User: The target is a peptidyl-prolyl cis-trans isomerase from an unclassified Limnohabitans: MKLTVTNTSGTSTFYTQTISVPEPQVTLVTTLGTVVMELNPTAAPITVKNFLSYVNQSPSFYKDTLFHRVISGFMAQGGGFTTGMTQKSGLSSAITLESQNGLLNVRASVAMARTSVADSATSQFFVNLVDNAFLNYASANSPGYAVFGKVVSGMDVIDLMATQPTQTVGSNQNVPVTDITITSATQTQ
The starting design is a 64-residue minibinder: MTVREQLRALVEEVFAGEGEPMDLLKRFLKLSPIYKKDHPNDPFLRQVERVMAKVIAENGLLGN

Here is the predicted structure of the unmutated complex.
Amino acid sequence: MKLTVTNTSGTSTFYTQTISVPEPQVTLVTTLGTVVMELNPTAAPITVKNFLSYVNQSPSFYKDTLFHRVISGFMAQGGGFTTGMTQKSGLSSAITLESQNGLLNVRASVAMARTSVADSATSQFFVNLVDNAFLNYASANSPGYAVFGKVVSGMDVIDLMATQPTQTVGSNQNVPVTDITITSATQTQ
Amino acid sequence: MTVREQLRALVEEVFAGEGEPMDLLKRFLKLSPIYKKDHPNDPFLRQVERVMAKVIAENGLLGN
């Protein structure tokens, strides 16, 4: 913000001050521990707005959802199913894919799951356990996955998820045998 | 078989419509870091990566 002050003799001064607005943070309390994610609304405005619209419901949409697909050496995915692999209802409309935002699918980054349709993300997200460059935007035919934040605390909890036994439940592969449940999701910054 | 030959075989199975998609992904996840360590900028790896990105998307391996 720039403020110019001009005195009665026509001499002007200006003051500049950088206004720092903290990035939004979401705290997920899970049955394996607490994870804090910092979101990037500058890079992914549509995606962050969508994610927070689920977080900030009363009760949060993410309450009682699972990390239901966990693949060691790859990623941990959640936010769409409840116990018994029941798809949680009440999804909002799908959003535009923001995968060309300069954020990369590196370890600890958070991105939106989607179908084969680029503009199909709703509530489900995943945390990259490793750098997954092949999930980045390459072309219109390989548009990748939209990173919208990163884990700033509790990456050890995400790593612990990756050590848990998994099973197939119906058509869903790599489901943790013991539910990893989000017991609360709160915007804490 | 070299790591490069194993990655090529993986791509050939994808184009032939052979193999279970999750098994193909897990083979890629095992082989890709090994190849990248010795060949970090090889266009061949990026081509395999693009093939595997399509396998993921078309088979819902990161699906809703």
Where do they meet?

Reply: The binder's second and third helices lie against a surface that includes target Ile71, Phe74, Phe134 and Tyr145, while its tail reaches target Arg69, Gln77 and Arg114. Every structure and binding outcome here is computed, not measured.

User: How would Leu62Arg change the interaction with the target?

Reply: It is predicted to weaken it greatly. Binder Leu62 nestles among target Phe74, Met75, Phe126, Leu135 and Tyr145, its backbone hydrogen-bonded to that of Arg114. With arginine, no reliable binding arrangement emerges, probably because this oily pocket cannot accommodate a charge.

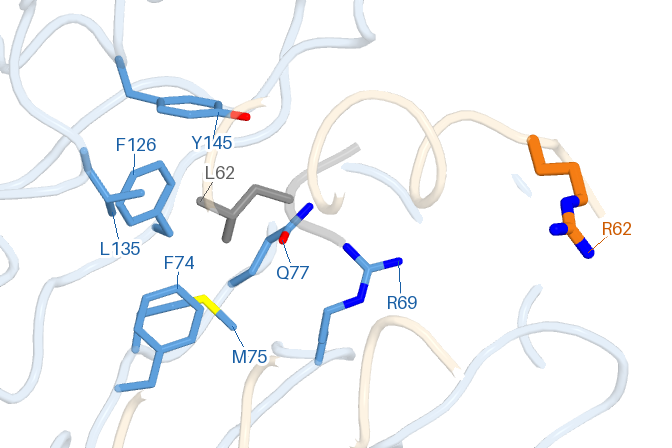
Leu62Arg laid onto the parent's pose near target Phe74, Met75 and Phe126, with the old side chain gray, the new one orange and target residues blue. Here and below, any dashes link polar atoms that lie close in one sampled model; the text follows the consensus of the predictions, so the two can differ.

User: Give a verdict on Gly63Trp: tighter, looser or the same?

Reply: Much looser, by prediction. The backbone of binder Gly63 hydrogen-bonds to target Arg69 and Gln77. Tryptophan reaches target Ala113, Arg114, Thr115 and Gln124, but the Gln77 bond goes, the binder shifts, and its Glu20 loses a hydrogen bond to target Gln173. The ring seems too bulky here.

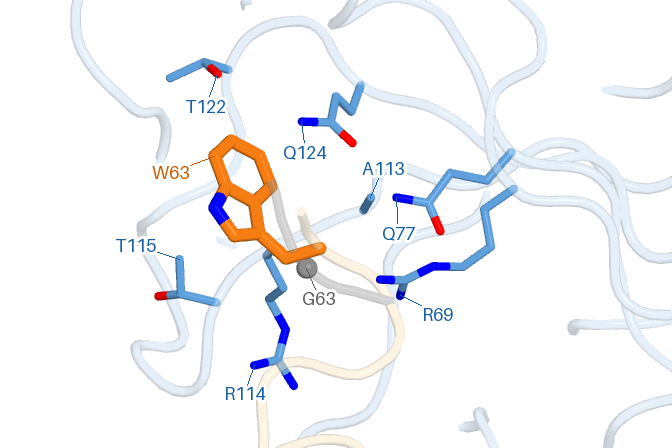
Gly63Trp beside target Arg69, Gln77 and Arg114.

User: Is Lys54Leu likely to harm binding?

Reply: Yes, the predicted harm is large. Either residue at this third-helix position only grazes target Asn141. Binder Glu20 loses its bond to target Gln173, but the local contacts don't explain so steep a drop.

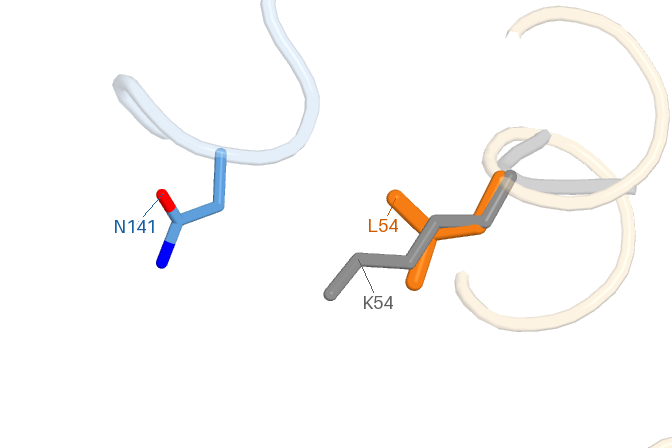
Lys54Leu near target Asn141.

User: Does Glu49Arg make the binder stick better?

Reply: No, predicted binding gets worse. Both side chains rest against target Phe134 from the third helix. The charge reversal may be responsible, though the contacts show no cause.

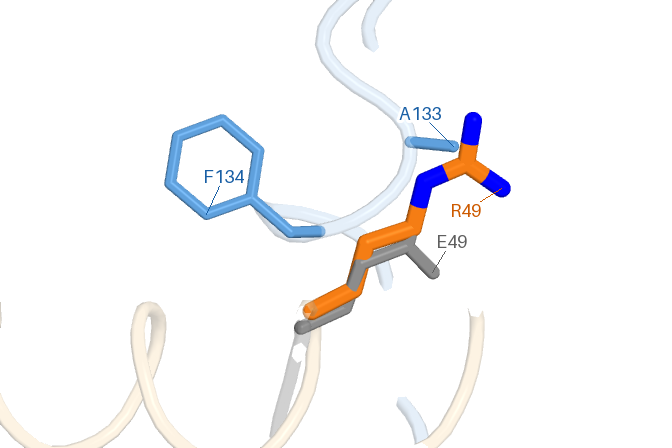
Glu49Arg beside target Ala133 and Phe134.

User: Is binding gained or reduced with Leu29Phe?

Reply: Sharply reduced, in the model. Leu29, in the binder's second helix, touches target Phe74 and Phe134. The variant has no dependable placement on the target, suggesting that a rigid ring fits poorly there.

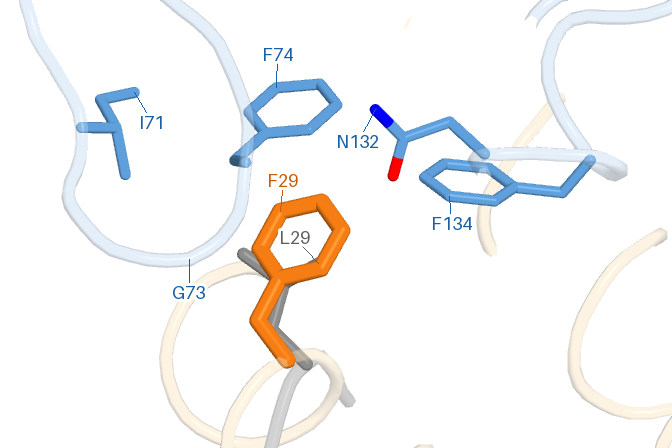
Leu29Phe near target Ile71, Phe74 and Phe134.

User: How does Val51Thr affect recognition of the target?

Reply: Predicted recognition improves, and this variant becomes the parent sequence. Neither valine nor the similarly shaped but more polar threonine makes lasting target contact from this third-helix position, so the contacts leave the gain unexplained.

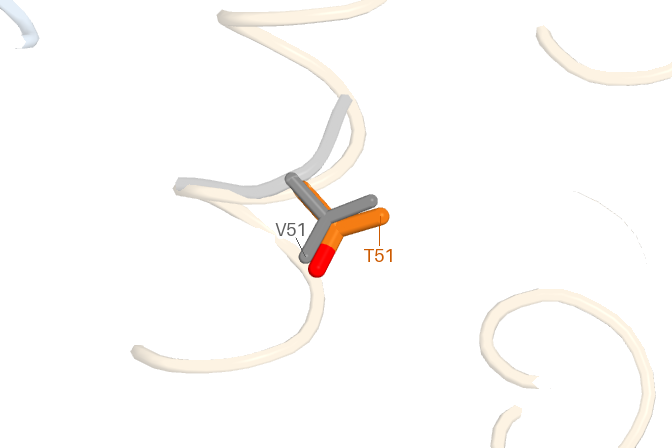
Val51Thr, with no target residue close enough to be drawn.

User: How would Ala57Val change the interaction?

Reply: It is expected to strengthen it, so the edit joins the parent sequence. Alanine, late in the third helix, only brushes target Ser116 and Tyr145, whereas valine sits against both. Binder Ile56 also gains contact with target Phe74. The fuller packing apparently outweighs binder Asn64 losing hydrogen bonds to target Thr122 and the Thr115 backbone.

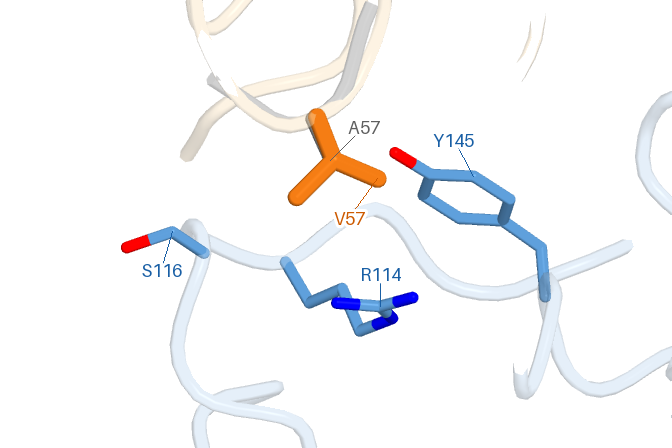
Ala57Val beside target Ser116 and Tyr145.

User: Your verdict on Asn64Gln?

Reply: About the same predicted binding, so asparagine stays. This last binder residue lies against target Ala113, Arg114 and Gln124 and hydrogen-bonds to the Ser120 backbone. The longer glutamine keeps all that, touches Ala121 and bonds to Thr122. Extra bonds at a chain end may simply replace bonds to water.

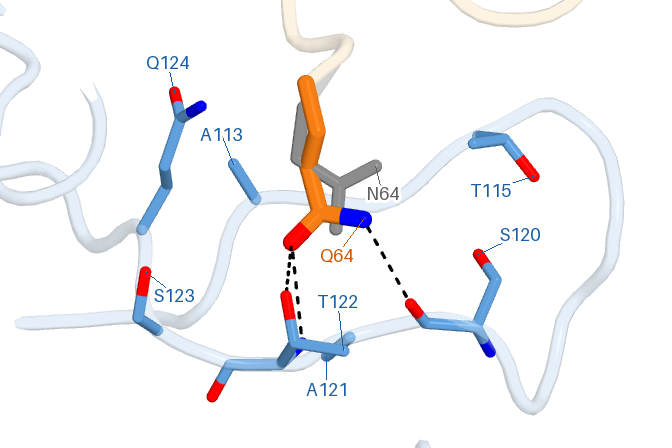
Asn64Gln among target Ser120, Ala121, Thr122 and Gln124.

User: Is Gly63Asp likely to be harmful?

Reply: Yes, it is predicted to hurt. Aspartate preserves the backbone bonds to target Arg69 and Gln77 and adds contact with Thr115, but binder Val57 comes away from target Tyr145. Even a modest side chain may disturb how the tail sits.

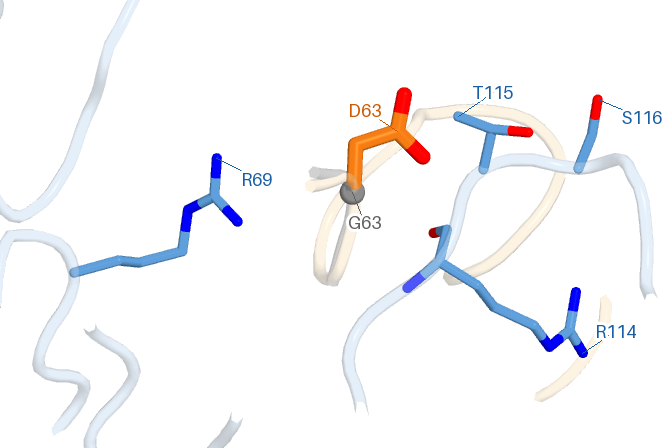
Gly63Asp near target Arg69, Arg114 and Thr115.

User: Does Leu62Phe give a better grip?

Reply: No, the modelled grip is far worse. Phenylalanine meets the same pocket residues as leucine but loses the backbone bond to target Arg114. Binder Ile56, Val57 and Gly63 also lose their links to target Phe74, Tyr145 and Arg69, respectively. The pocket appears to select for shape as well as hydrophobicity.

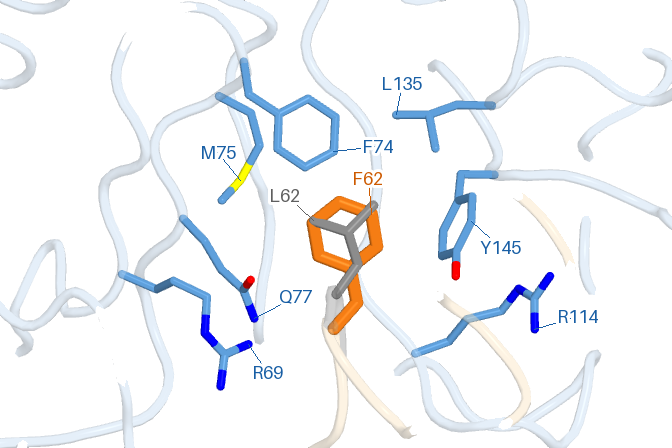
Leu62Phe among target Phe74, Met75, Leu135 and Tyr145.

User: Is binding gained or reduced with Val57Asp?

Reply: Neither; the prediction is about unchanged, and valine stays. Aspartate trades valine's packing against target Ser116 and Tyr145 for a salt bridge to Arg114 and a hydrogen bond to Tyr145. This spot seems to accept either kind of chemistry.

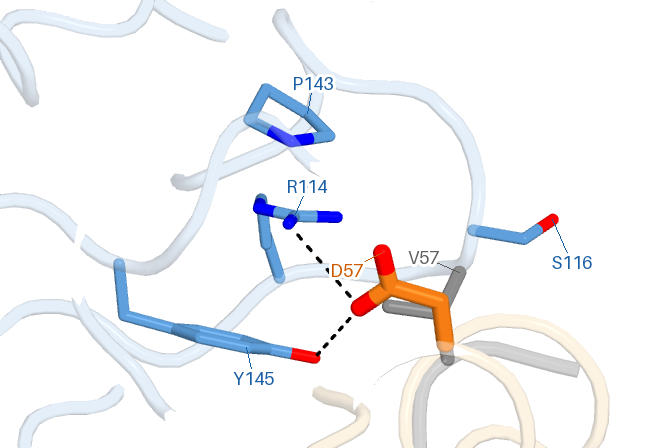
Val57Asp near target Arg114, Ser116 and Tyr145.

User: What does Ile56Leu do to recognition?

Reply: Recognition is predicted to suffer. From the third helix, isoleucine touches target Phe74, Phe134 and Tyr145. Leucine keeps these and adds Leu135, so the contacts alone don't account for the loss. Isoleucine's branching may fit the aromatic surface better.

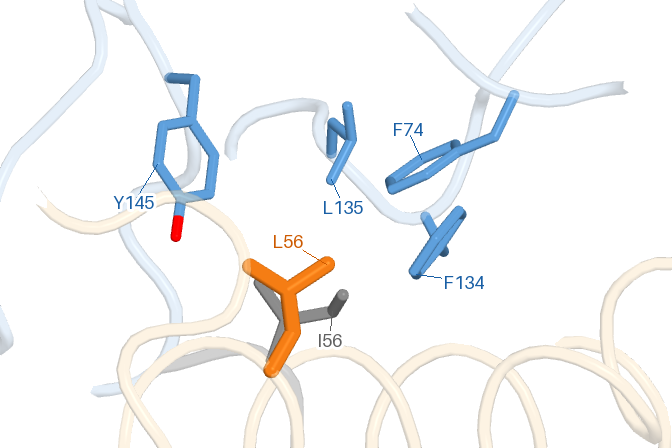
Ile56Leu among target Phe74, Phe134, Leu135 and Tyr145.

User: How would Gly63Leu alter the interaction?

Reply: It would weaken it greatly, according to the prediction. Where glycine bonds to target Arg69 and Gln77, leucine leaves the binder without a credible docked position. Together with tryptophan and aspartate, this suggests the tail needs glycine's small size or backbone freedom.

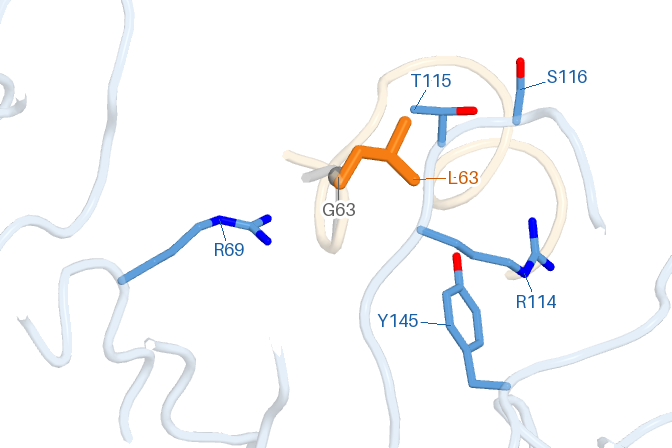
Gly63Leu near target Arg69, Arg114 and Thr115.

User: Tighter, looser or the same with Ser32Tyr?

Reply: Tighter, as modelled, and the parent sequence takes the edit. Serine in the second helix makes no consistent target contact, while tyrosine reaches target Phe134. Binder Leu25 and Met52 lose touch with Phe134, and Ile56 with target Phe74, but the meeting of aromatic rings plausibly more than compensates.

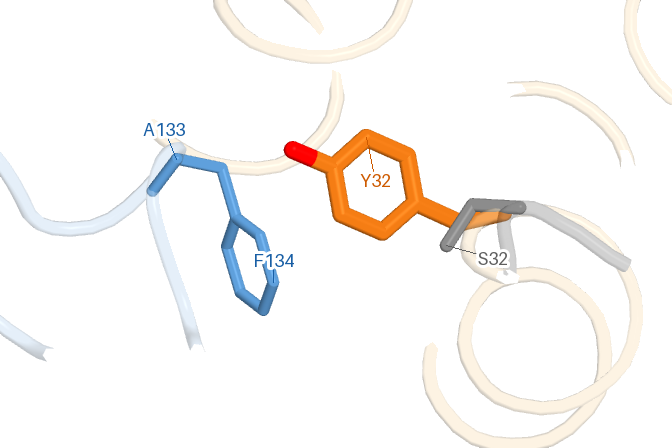
Ser32Tyr beside target Ala133 and Phe134.

User: Is Leu29Phe likely to be harmful in this parent sequence?

Reply: Yes, predicted binding falls, so leucine stays. Leucine now touches only target Phe74, and phenylalanine adds Ile71 and Phe134. Binder Leu61 gains contact with target Ile71 and Phe74, and Asn64 a backbone bond to target Gln124. However, binder Leu25 leaves target Phe74 and Ile56 leaves target Tyr145, so the ring may be displacing useful packing.

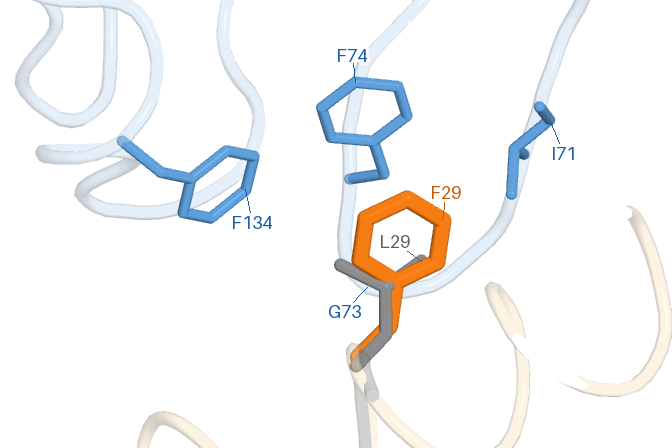
Leu29Phe among target Ile71, Phe74 and Phe134.

User: Which design comes out best overall?

Reply: The one carrying Ser32Tyr/Val51Thr/Ala57Val, with a confidently modelled interface and far better predicted binding than the start: MTVREQLRALVEEVFAGEGEPMDLLKRFLKLYPIYKKDHPNDPFLRQVERTMAKVIVENGLLGN

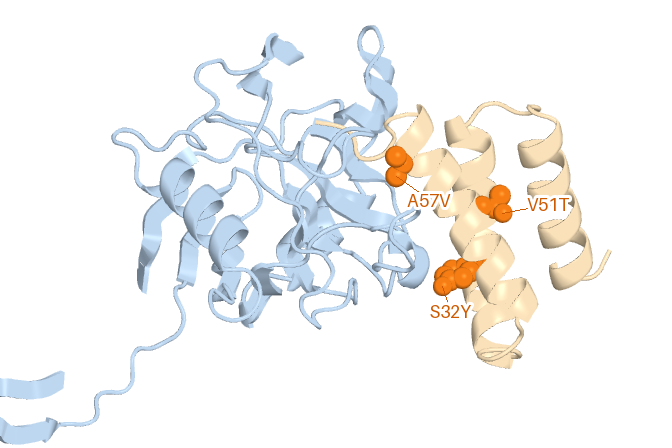
The final complex, with the target pale blue, the binder pale orange and side chains that differ from the start as orange spheres.

User: What does this target want from a binder?

Reply: The predictions favor a tail with Leu62 in the hydrophobic pocket around target Phe74, Met75 and Phe126, followed by Gly63, whose backbone bonds to target Arg69 and Gln77. Position 64 takes either asparagine or glutamine.

On the binder's helices, they favor aliphatic Leu29 against target Phe74, Ile56 against target Phe134 and Tyr145, and aromatic Tyr32 against Phe134. Position 57 suits valine for packing or aspartate for pairing with target Arg114. Glu49, Thr51 and Lys54 are also preferred over the alternatives tried, for unclear reasons.

They argue against arginine or phenylalanine at 62, replacing Gly63, phenylalanine at 29 and leucine at 56. Several of those edits add contacts yet lower predicted binding, so fit appears to matter more than how much a side chain touches.